The binder covers a loop on a VOC domain-containing protein from Streptomyces, along with parts of the neighbouring strands. The loop displays a histidine, a proline, a lysine and acidic side chains, while the strands contribute phenylalanines.

The target sequence is: MPLQMELVAITLDCPDPLALAAFYQQATGFEPHPKSDAEFAGLNREDGLFIGFQRVEDYRAPSWPGQIVLQQLHICFKVVESLDEAEARLLELGAGKPDHQPHGDRARVLTDPAGHPFCIDTR

The starting binder is an antibody Fv: VH: EVQLQQSGAELVRAGSSVKMSCKASGYTFTDFIMNWVKQRPGQGLEWIGYIYTRSGATKYNEKFKGKTTLTVDKSSSTAYMQLRSLTSEDSAVYFCARSDYQTLLSDFDYWGQGTTLTVSS VL: DISMTQGTSSLSARLGDRVTISCRASQDVKNYLNWYQQKPDGTVSLLIYYTNKLHSGVPSRFSGSGSGTDYSLTISTLEQEDIATYFCQQDYYLPLTFGGGTKLEIK

Modelled complex:
Amino acid sequence: MPLQMELVAITLDCPDPLALAAFYQQATGFEPHPKSDAEFAGLNREDGLFIGFQRVEDYRAPSWPGQIVLQQLHICFKVVESLDEAEARLLELGAGKPDHQPHGDRARVLTDPAGHPFCIDTR
Amino acid sequence: EVQLQQSGAELVRAGSSVKMSCKASGYTFTDFIMNWVKQRPGQGLEWIGYIYTRSGATKYNEKFKGKTTLTVDKSSSTAYMQLRSLTSEDSAVYFCARSDYQTLLSDFDYWGQGTTLTVSS
Amino acid sequence: DISMTQGTSSLSARLGDRVTISCRASQDVKNYLNWYQQKPDGTVSLLIYYTNKLHSGVPSRFSGSGSGTDYSLTISTLEQEDIATYFCQQDYYLPLTFGGGTKLEIK
Repeated sequence: MPLQMELVAITLDCPDPLALAAFYQQATGFEPHPKSDAEFAGLNREDGLFIGFQRVEDYRAPSWPGQIVLQQLHICFKVVESLDEAEARLLELGAGKPDHQPHGDRARVLTDPAGHPFCIDTR
Repeated sequence: EVQLQQSGAELVRAGSSVKMSCKASGYTFTDFIMNWVKQRPGQGLEWIGYIYTRSGATKYNEKFKGKTTLTVDKSSSTAYMQLRSLTSEDSAVYFCARSDYQTLLSDFDYWGQGTTLTVSS
Repeated sequence: DISMTQGTSSLSARLGDRVTISCRASQDVKNYLNWYQQKPDGTVSLLIYYTNKLHSGVPSRFSGSGSGTDYSLTISTLEQEDIATYFCQQDYYLPLTFGGGTKLEIK
């Protein structure tokens, strides 16, 4: 039988926790944690999921899909907007769009301001 | 086993400074934040501030800003607190206590034994 | 600053009693509420974190509950070693703040 586990937190490394938290806050509307600072910042989703941003010295952004600097993980967000609308808004907020797009019409890969790849999809 | 060993009791004159230490063992020092807490005789607990052990960055309770300097020495796994311009109001027991970096929970899961400071006129 | 009020500063109970210690925050602390035990010799240890999570090695007779501004620590069956002062603490906002403590004695 599987363990009784709940996913309660994920944490991303970054050079600037407050800037990265601001990007995701503007994109998702998740609530900034009031103890967020330049060393560690976080967002609370209403259901209790915490997304943290840890400052790391000498930060190196992922080179995804290259393997020189491995991605830490690959978050996927469901969006209710069209992929075109969501992408345009995320680029406006400071996301990047890598050339490698392996999901066709199903999802798009973007990068956050720290270079972490993430997906948006409409499923 | 996690241990936080604090320096011994201090008797100092008003107007001087004191620096006390908190030596950590039994865990990776740079995986945790170090906090400092004041307890005056027969009174409750006051959070002084904390220090990020990796970077040395600090956060202070405004009440103690200007009074207190927190530092770390990563090579000896030791945190330090300096109190300046001592008055009788600074006579208290001072604890170090660690908390985790993750999820911004700041529960203090292990405490030092406390250092008693007595400030004489 | 968030003020934390423990309505009872001193409590007496008999061995085996069920004891509840209350803690009220001046505003919602989002379940970021911890409980500490200070023994008579001055040593402090964590009992409960995040409202109801039992710290490693803490006896199961200790439990926490609450939400919003109102929180409680319960000792289901009081034992001699539970003579101590109990502090609540919120850790959602800075500065971190503690309740005034509840001294528990056995009659």

Numbering runs sequentially along each chain. Binder residues are marked VH or VL, and all others belong to the target. Every structure and binding outcome here comes from computation, with nothing measured.

At the start, VH CDR-H2 faces D37 and E39, and VH CDR-H3 reaches K35, F40 and F50. The VL loops lie over H33, P34 and K35.

Does combining VH F32->Y, VH T53->P, VH Q102->L and VH S106->D reduce the binder's affinity for the target?

Result: No, predicted affinity seems about steady. VH D106 turns the serine's hydrogen bond to K35 into a salt bridge. VH positions 32 and 53 have no lasting target contact before or after, and VH 102 merely trades a brush with F40 for one with T11. The new charge pair looks favourable, but the contacts do not explain why the set brings no gain. The starting design stays.

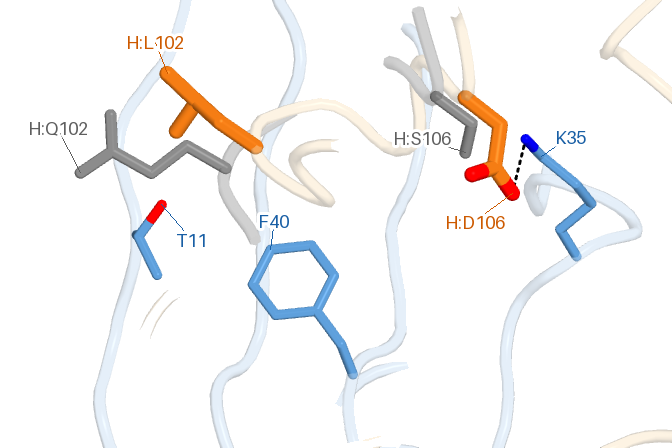
VH S106->D and VH Q102->L with target T11, K35 and F40, showing old side chains in gray, new ones in orange and target residues in blue. Throughout, dashed lines are the polar contacts of just the one model drawn; a bond that most other predictions lack is treated as absent in the text.

Do you estimate that VH L104->I, VH S106->N, VL Y32->R and VL Y92->R together improve, impair or maintain binding?

Result: They likely impair it severely, and the variant has no reliable predicted pose. In the starting design, VH L104 nestles among H33, K35, F40 and F50, and VH S106 hydrogen-bonds to K35. VL Y32 and VL Y92 both rest against H33. Arginines replace those flat rings with flexible, positive side chains near a loop that already carries a lysine, which may be unwelcome. No single swap can be blamed, and all are dropped.

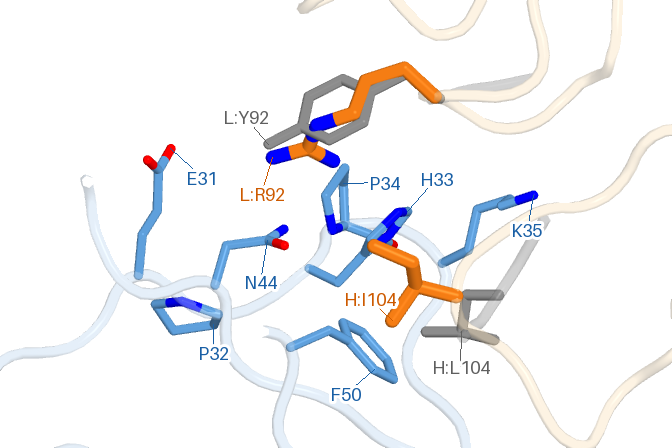
VH L104->I and VL Y92->R, laid onto the earlier design's pose, with target H33, P34, K35 and F50.

Does the combination of VH Y101->W, VH S106->G, VL Y32->I and VL Y92->D help or hurt?

Result: It is predicted to hurt badly, again leaving no trustworthy pose. VH Y101 only grazed F40 and Q54, so it had little contact to lose. Glycine at VH 106, however, has no side chain to offer K35, and isoleucine at VL 32 cannot hydrogen-bond to H33. Aspartate at VL 92 is a small, charged stand-in for a ring that covered H33 and P34. These losses may add up. The starting design stays.

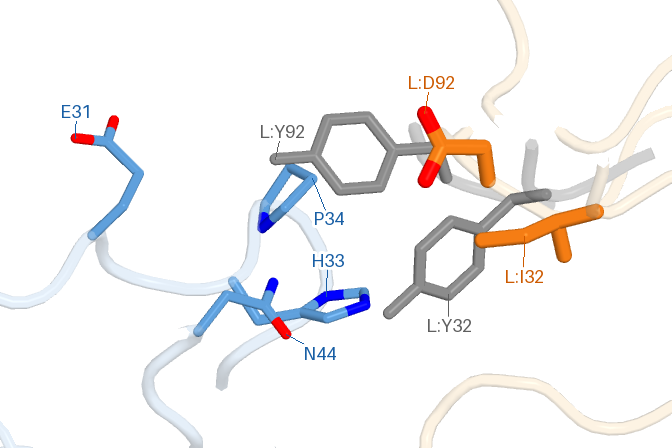
VL Y92->D and VL Y32->I with target E31, H33, P34 and N44.

Should VH Y52->S with VL Y32->M, VL Y92->A and VL Y93->E be considered a gain-of-binding variant?

Result: No, it is predicted to lose a great deal of binding, and its placement is uncertain. VH Y52 had hydrogen-bonded to D37 and lain against D37 and E39, while the VL tyrosines had covered H33 and P34. Tyrosine offers both a broad packing face and a polar tip, so removing it at both ends of the target loop plausibly leaves too little grip. None of these swaps is kept.

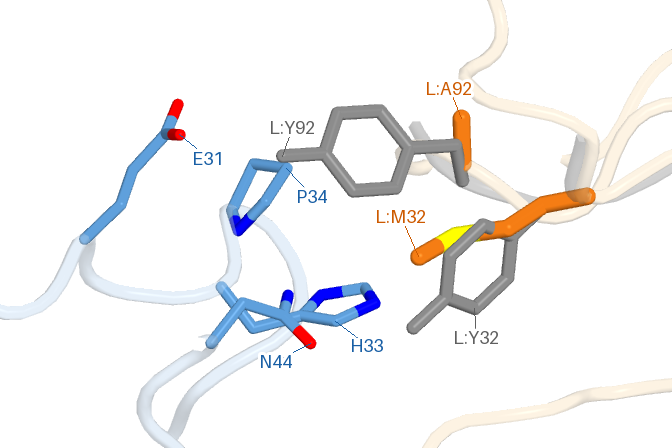
VL Y92->A and VL Y32->M, laid onto the earlier design's pose, with target E31, H33, P34 and N44.

Rank VH Y101->R plus VH S106->D against the best design so far: which binds the target more strongly?

Result: The variant appears stronger in the prediction. VH D106 again forms a salt bridge with K35. VH R101 gives up the tyrosine's faint contacts and sits close to K35, a like charge that would normally repel it. The acidic VH D106 and target D37 may offset that cost. Since the aspartate brought no gain in different company, the arginine or the pairing may be what matters. Both swaps are carried forward.

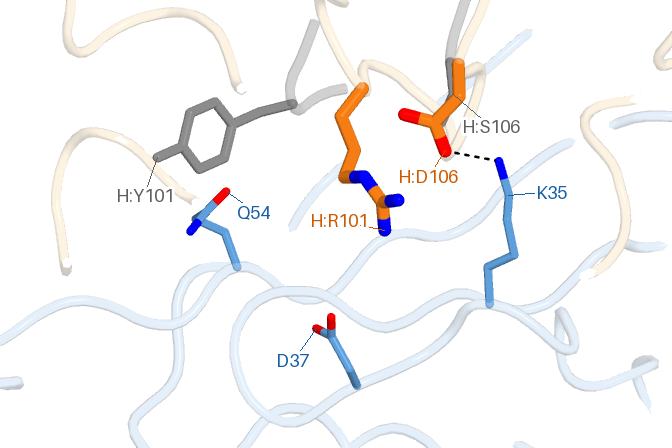
VH Y101->R and VH S106->D with target K35, D37 and Q54.

Does VH A57->Y with VL Y32->Q reduce the binder's affinity for the target?

Result: No, predicted affinity seems to increase. The small VH A57 touched only E39, whereas tyrosine spreads across D37, A38 and E39. VL Q32 loses the ring's packing on H33 but keeps a hydrogen bond to it, so an aromatic side chain appears dispensable here. VH R101 also gains a hydrogen bond to the K35 backbone. The wider coverage is a plausible source of the gain, though neither swap is tested alone. Both join the best design so far.

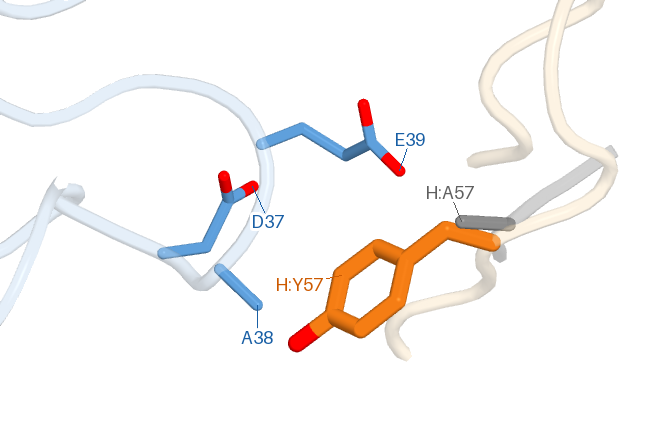
VH A57->Y with target D37, A38 and E39.

Would you expect VH Y52->R with VH T103->H to improve, impair or maintain binding?

Result: The pair likely impairs it. VH R52 forms a salt bridge with D37, and VH H103 adds A9 to the threonine's contact with F50. Yet VH 52 no longer packs against D37, VH S55 loses its hydrogen bond to E39, and VH Y57 comes away from D37 and A38. The tyrosine may have been holding its neighbours in place, a role that a complementary charge does not fill. The variant is set aside.

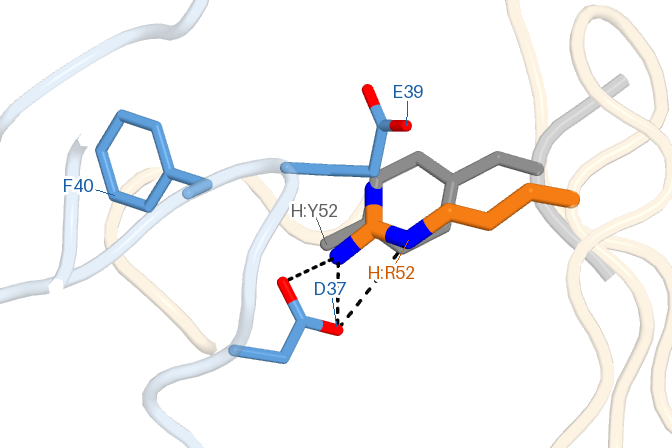
VH Y52->R with target D37, E39 and F40.

Does VH R101->Y together with VH T103->F help or hurt?

Result: It hurts, according to the prediction. The restored tyrosine packs against F40, and VH F103 touches A9 and F50. In the best design so far, however, VH R101 makes a salt bridge with D37 as well as its bond to the K35 backbone, and both disappear. Those polar links seem to be worth more than the added packing, although the phenylalanine could carry a cost of its own. Neither swap is kept.

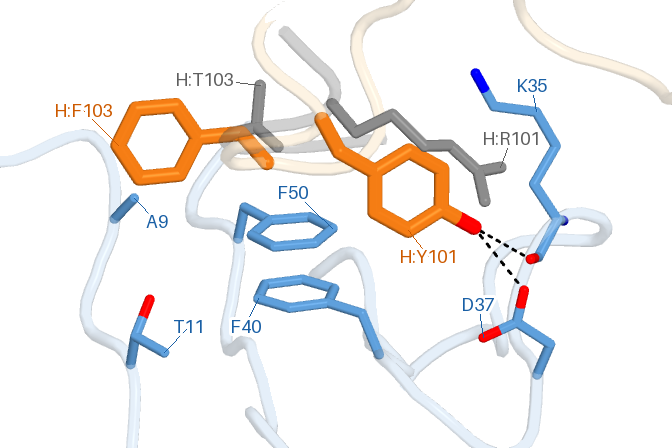
VH R101->Y and VH T103->F with target A9, K35, D37, F40 and F50.

Should VH D106->V with VL Y92->L count as a gain-of-binding variant?

Result: No, the predicted loss of binding is large. Valine touches K35 but cannot balance its charge, and VL L92 keeps P34 while letting go of H33. Elsewhere, the hydrogen bonds from VH Y50 to D37 and from VH R101 to the K35 backbone vanish. These aliphatic side chains seem a poor match for a polar stretch of the loop. The best design so far is unchanged.

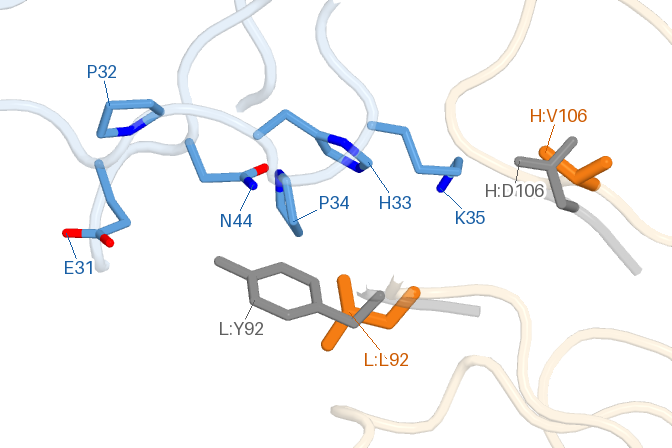
VL Y92->L and VH D106->V with target H33, P34 and K35.

Which binds the target more strongly, the variant with VH Y52->L and VL Y92->H or the best design so far?

Result: The best design so far is predicted to bind more strongly, so it stays. VL H92 preserves the packing on H33 and P34 and adds a hydrogen bond to H33. VH L52 keeps E39 but loses D37 entirely. As with arginine at this position, VH S55 loses its bond to E39 and VH Y57 leaves D37 and A38. That repetition points to VH 52 as the likelier cause.

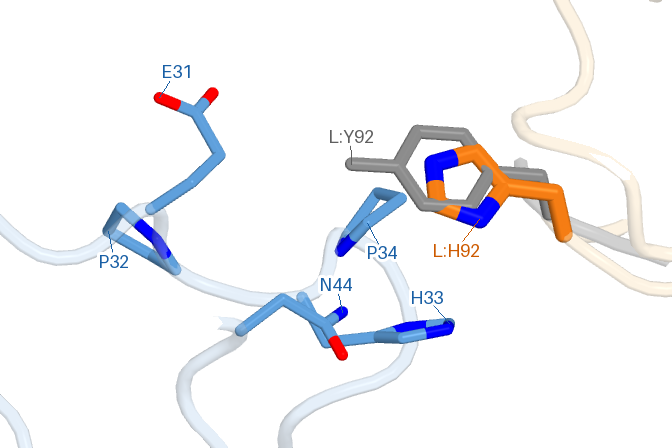
VL Y92->H with target E31, H33, P34 and N44.

Does VH Y57->F with VH L104->K reduce the binder's affinity for the target?

Result: Yes, predicted affinity seems to decrease. VH F57 covers the same residues as the tyrosine did. VH K104 retains the backbone hydrogen bond to K35 and contact with H33 and F50, but no longer packs against K35 or F40. VH T103 also loses F50. A positive charge probably fits poorly between phenylalanines and a lysine, where leucine supplied a compact nonpolar surface. Both swaps are dropped.

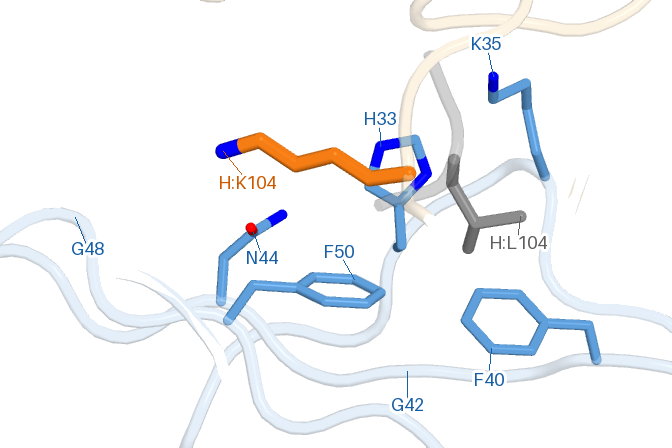
VH L104->K with target H33, K35, F40 and F50.

What is your estimate for VH L105->E with VH D106->N: improved, impaired or maintained binding?

Result: Binding is likely impaired. VH 105 only skims K35 with either side chain. Asparagine at VH 106 resembles aspartate in shape but is neutral, so the salt bridge becomes a hydrogen bond. VH R101 also moves away from K35 and its backbone, as it did in the valine variant. This suggests that the negative charge at VH 106 helps both positive groups sit close together. The variant is not kept.

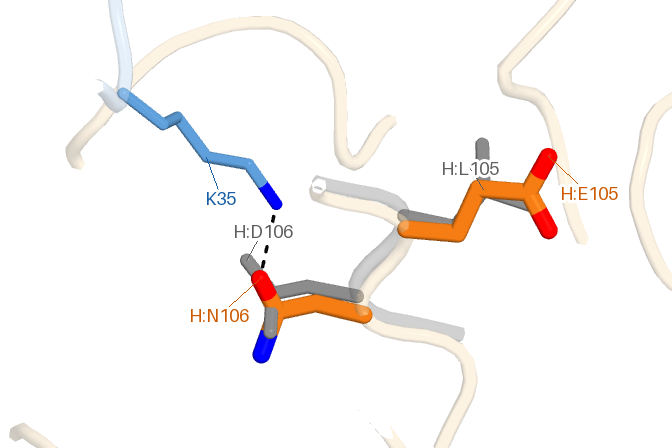
VH D106->N and VH L105->E with target K35.

Does the combination of VH Q102->R, VH T103->H, VH L105->R and VH D107->E help or hurt?

Result: It is predicted to help. VH H103 reaches A9 as well as F50, this time with VH Y52 intact. VH R102 loses the glutamine's glancing contacts with F40 and F50, VH R105 only skims K35, and VH E107 stays clear of the target. Extra packing may contribute, as may the added positive charge near an acidic loop, but the contacts do not settle which swap matters. All four are carried forward.

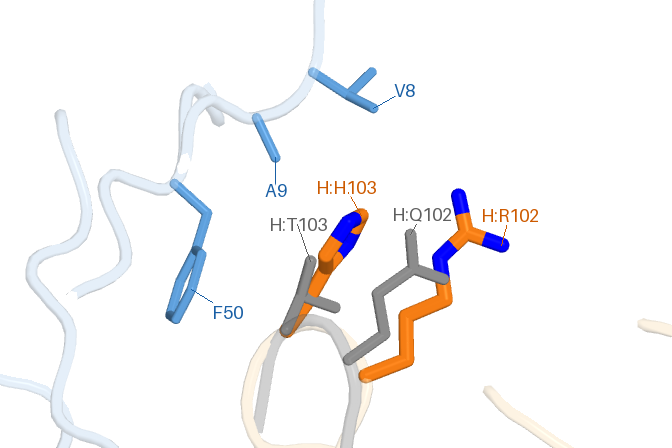
VH T103->H and VH Q102->R with target V8, A9 and F50.

Should VL Y92->S with VL L94->Y be considered a gain-of-binding variant?

Result: No, it is expected to lose much of its binding. VL Y94 lies against K35 as the leucine did, but the short VL S92 only grazes H33, P34 and K35. VH Y52 also stops packing against D37, and VH R101 shifts away from K35. Losing the ring at VL 92 may loosen the fit along the whole loop, though the bulkier VL 94 could contribute. Neither swap is kept.

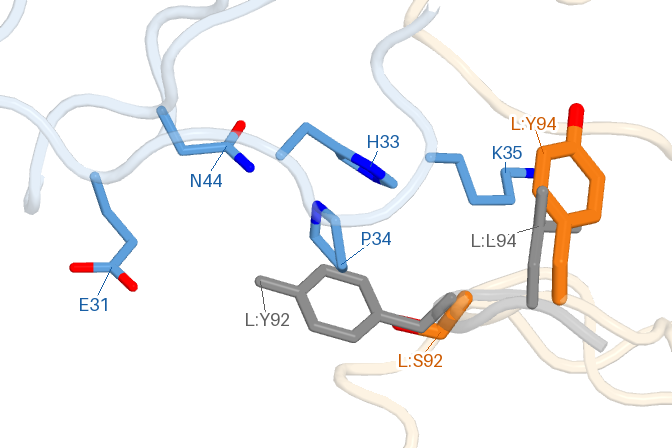
VL Y92->S and VL L94->Y with target H33, P34 and K35.

The best design overall is predicted to bind far better than the start. It carries VH A57->Y, VH Y101->R, VH Q102->R, VH T103->H, VH L105->R, VH S106->D, VH D107->E and VL Y32->Q, and its modelled interface is a confident one.

Its sequence is: VH: EVQLQQSGAELVRAGSSVKMSCKASGYTFTDFIMNWVKQRPGQGLEWIGYIYTRSGYTKYNEKFKGKTTLTVDKSSSTAYMQLRSLTSEDSAVYFCARSDRRHLRDEFDYWGQGTTLTVSS VL: DISMTQGTSSLSARLGDRVTISCRASQDVKNQLNWYQQKPDGTVSLLIYYTNKLHSGVPSRFSGSGSGTDYSLTISTLEQEDIATYFCQQDYYLPLTFGGGTKLEIK

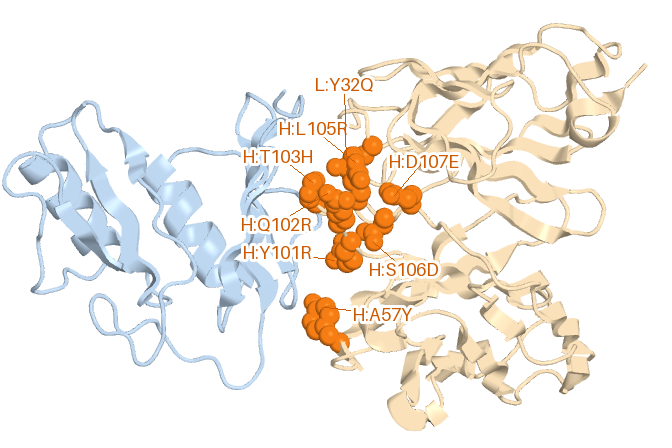
The whole final complex, with the target in pale blue, the binder in pale orange and side chains that differ from the start as orange spheres.

The predictions favor a binder that grips the target loop from H33 to E39 with a mix of rings and charges. Around D37, A38 and E39, they favor tyrosine at VH 52 and an aromatic ring at VH 57, supported by hydrogen bonds from VH Y50 and VH S55. In the middle, they favor aspartate at VH 106 for K35 and arginine at VH 101 for D37. Leucine at VH 104 suits the site lined by F40 and F50, and histidine at VH 103 extends the contact to A9. Over H33 and P34, they favor tyrosine at VL 92, with VL Y93 alongside and a hydrogen-bonding side chain such as glutamine at VL 32.

The predictions argue against replacing VH Y52, neutralising VH D106, putting lysine at VH 104 or giving up the ring at VL 92. Because every variant combines swaps, these preferences are inferences, firmest where the same contacts are lost repeatedly.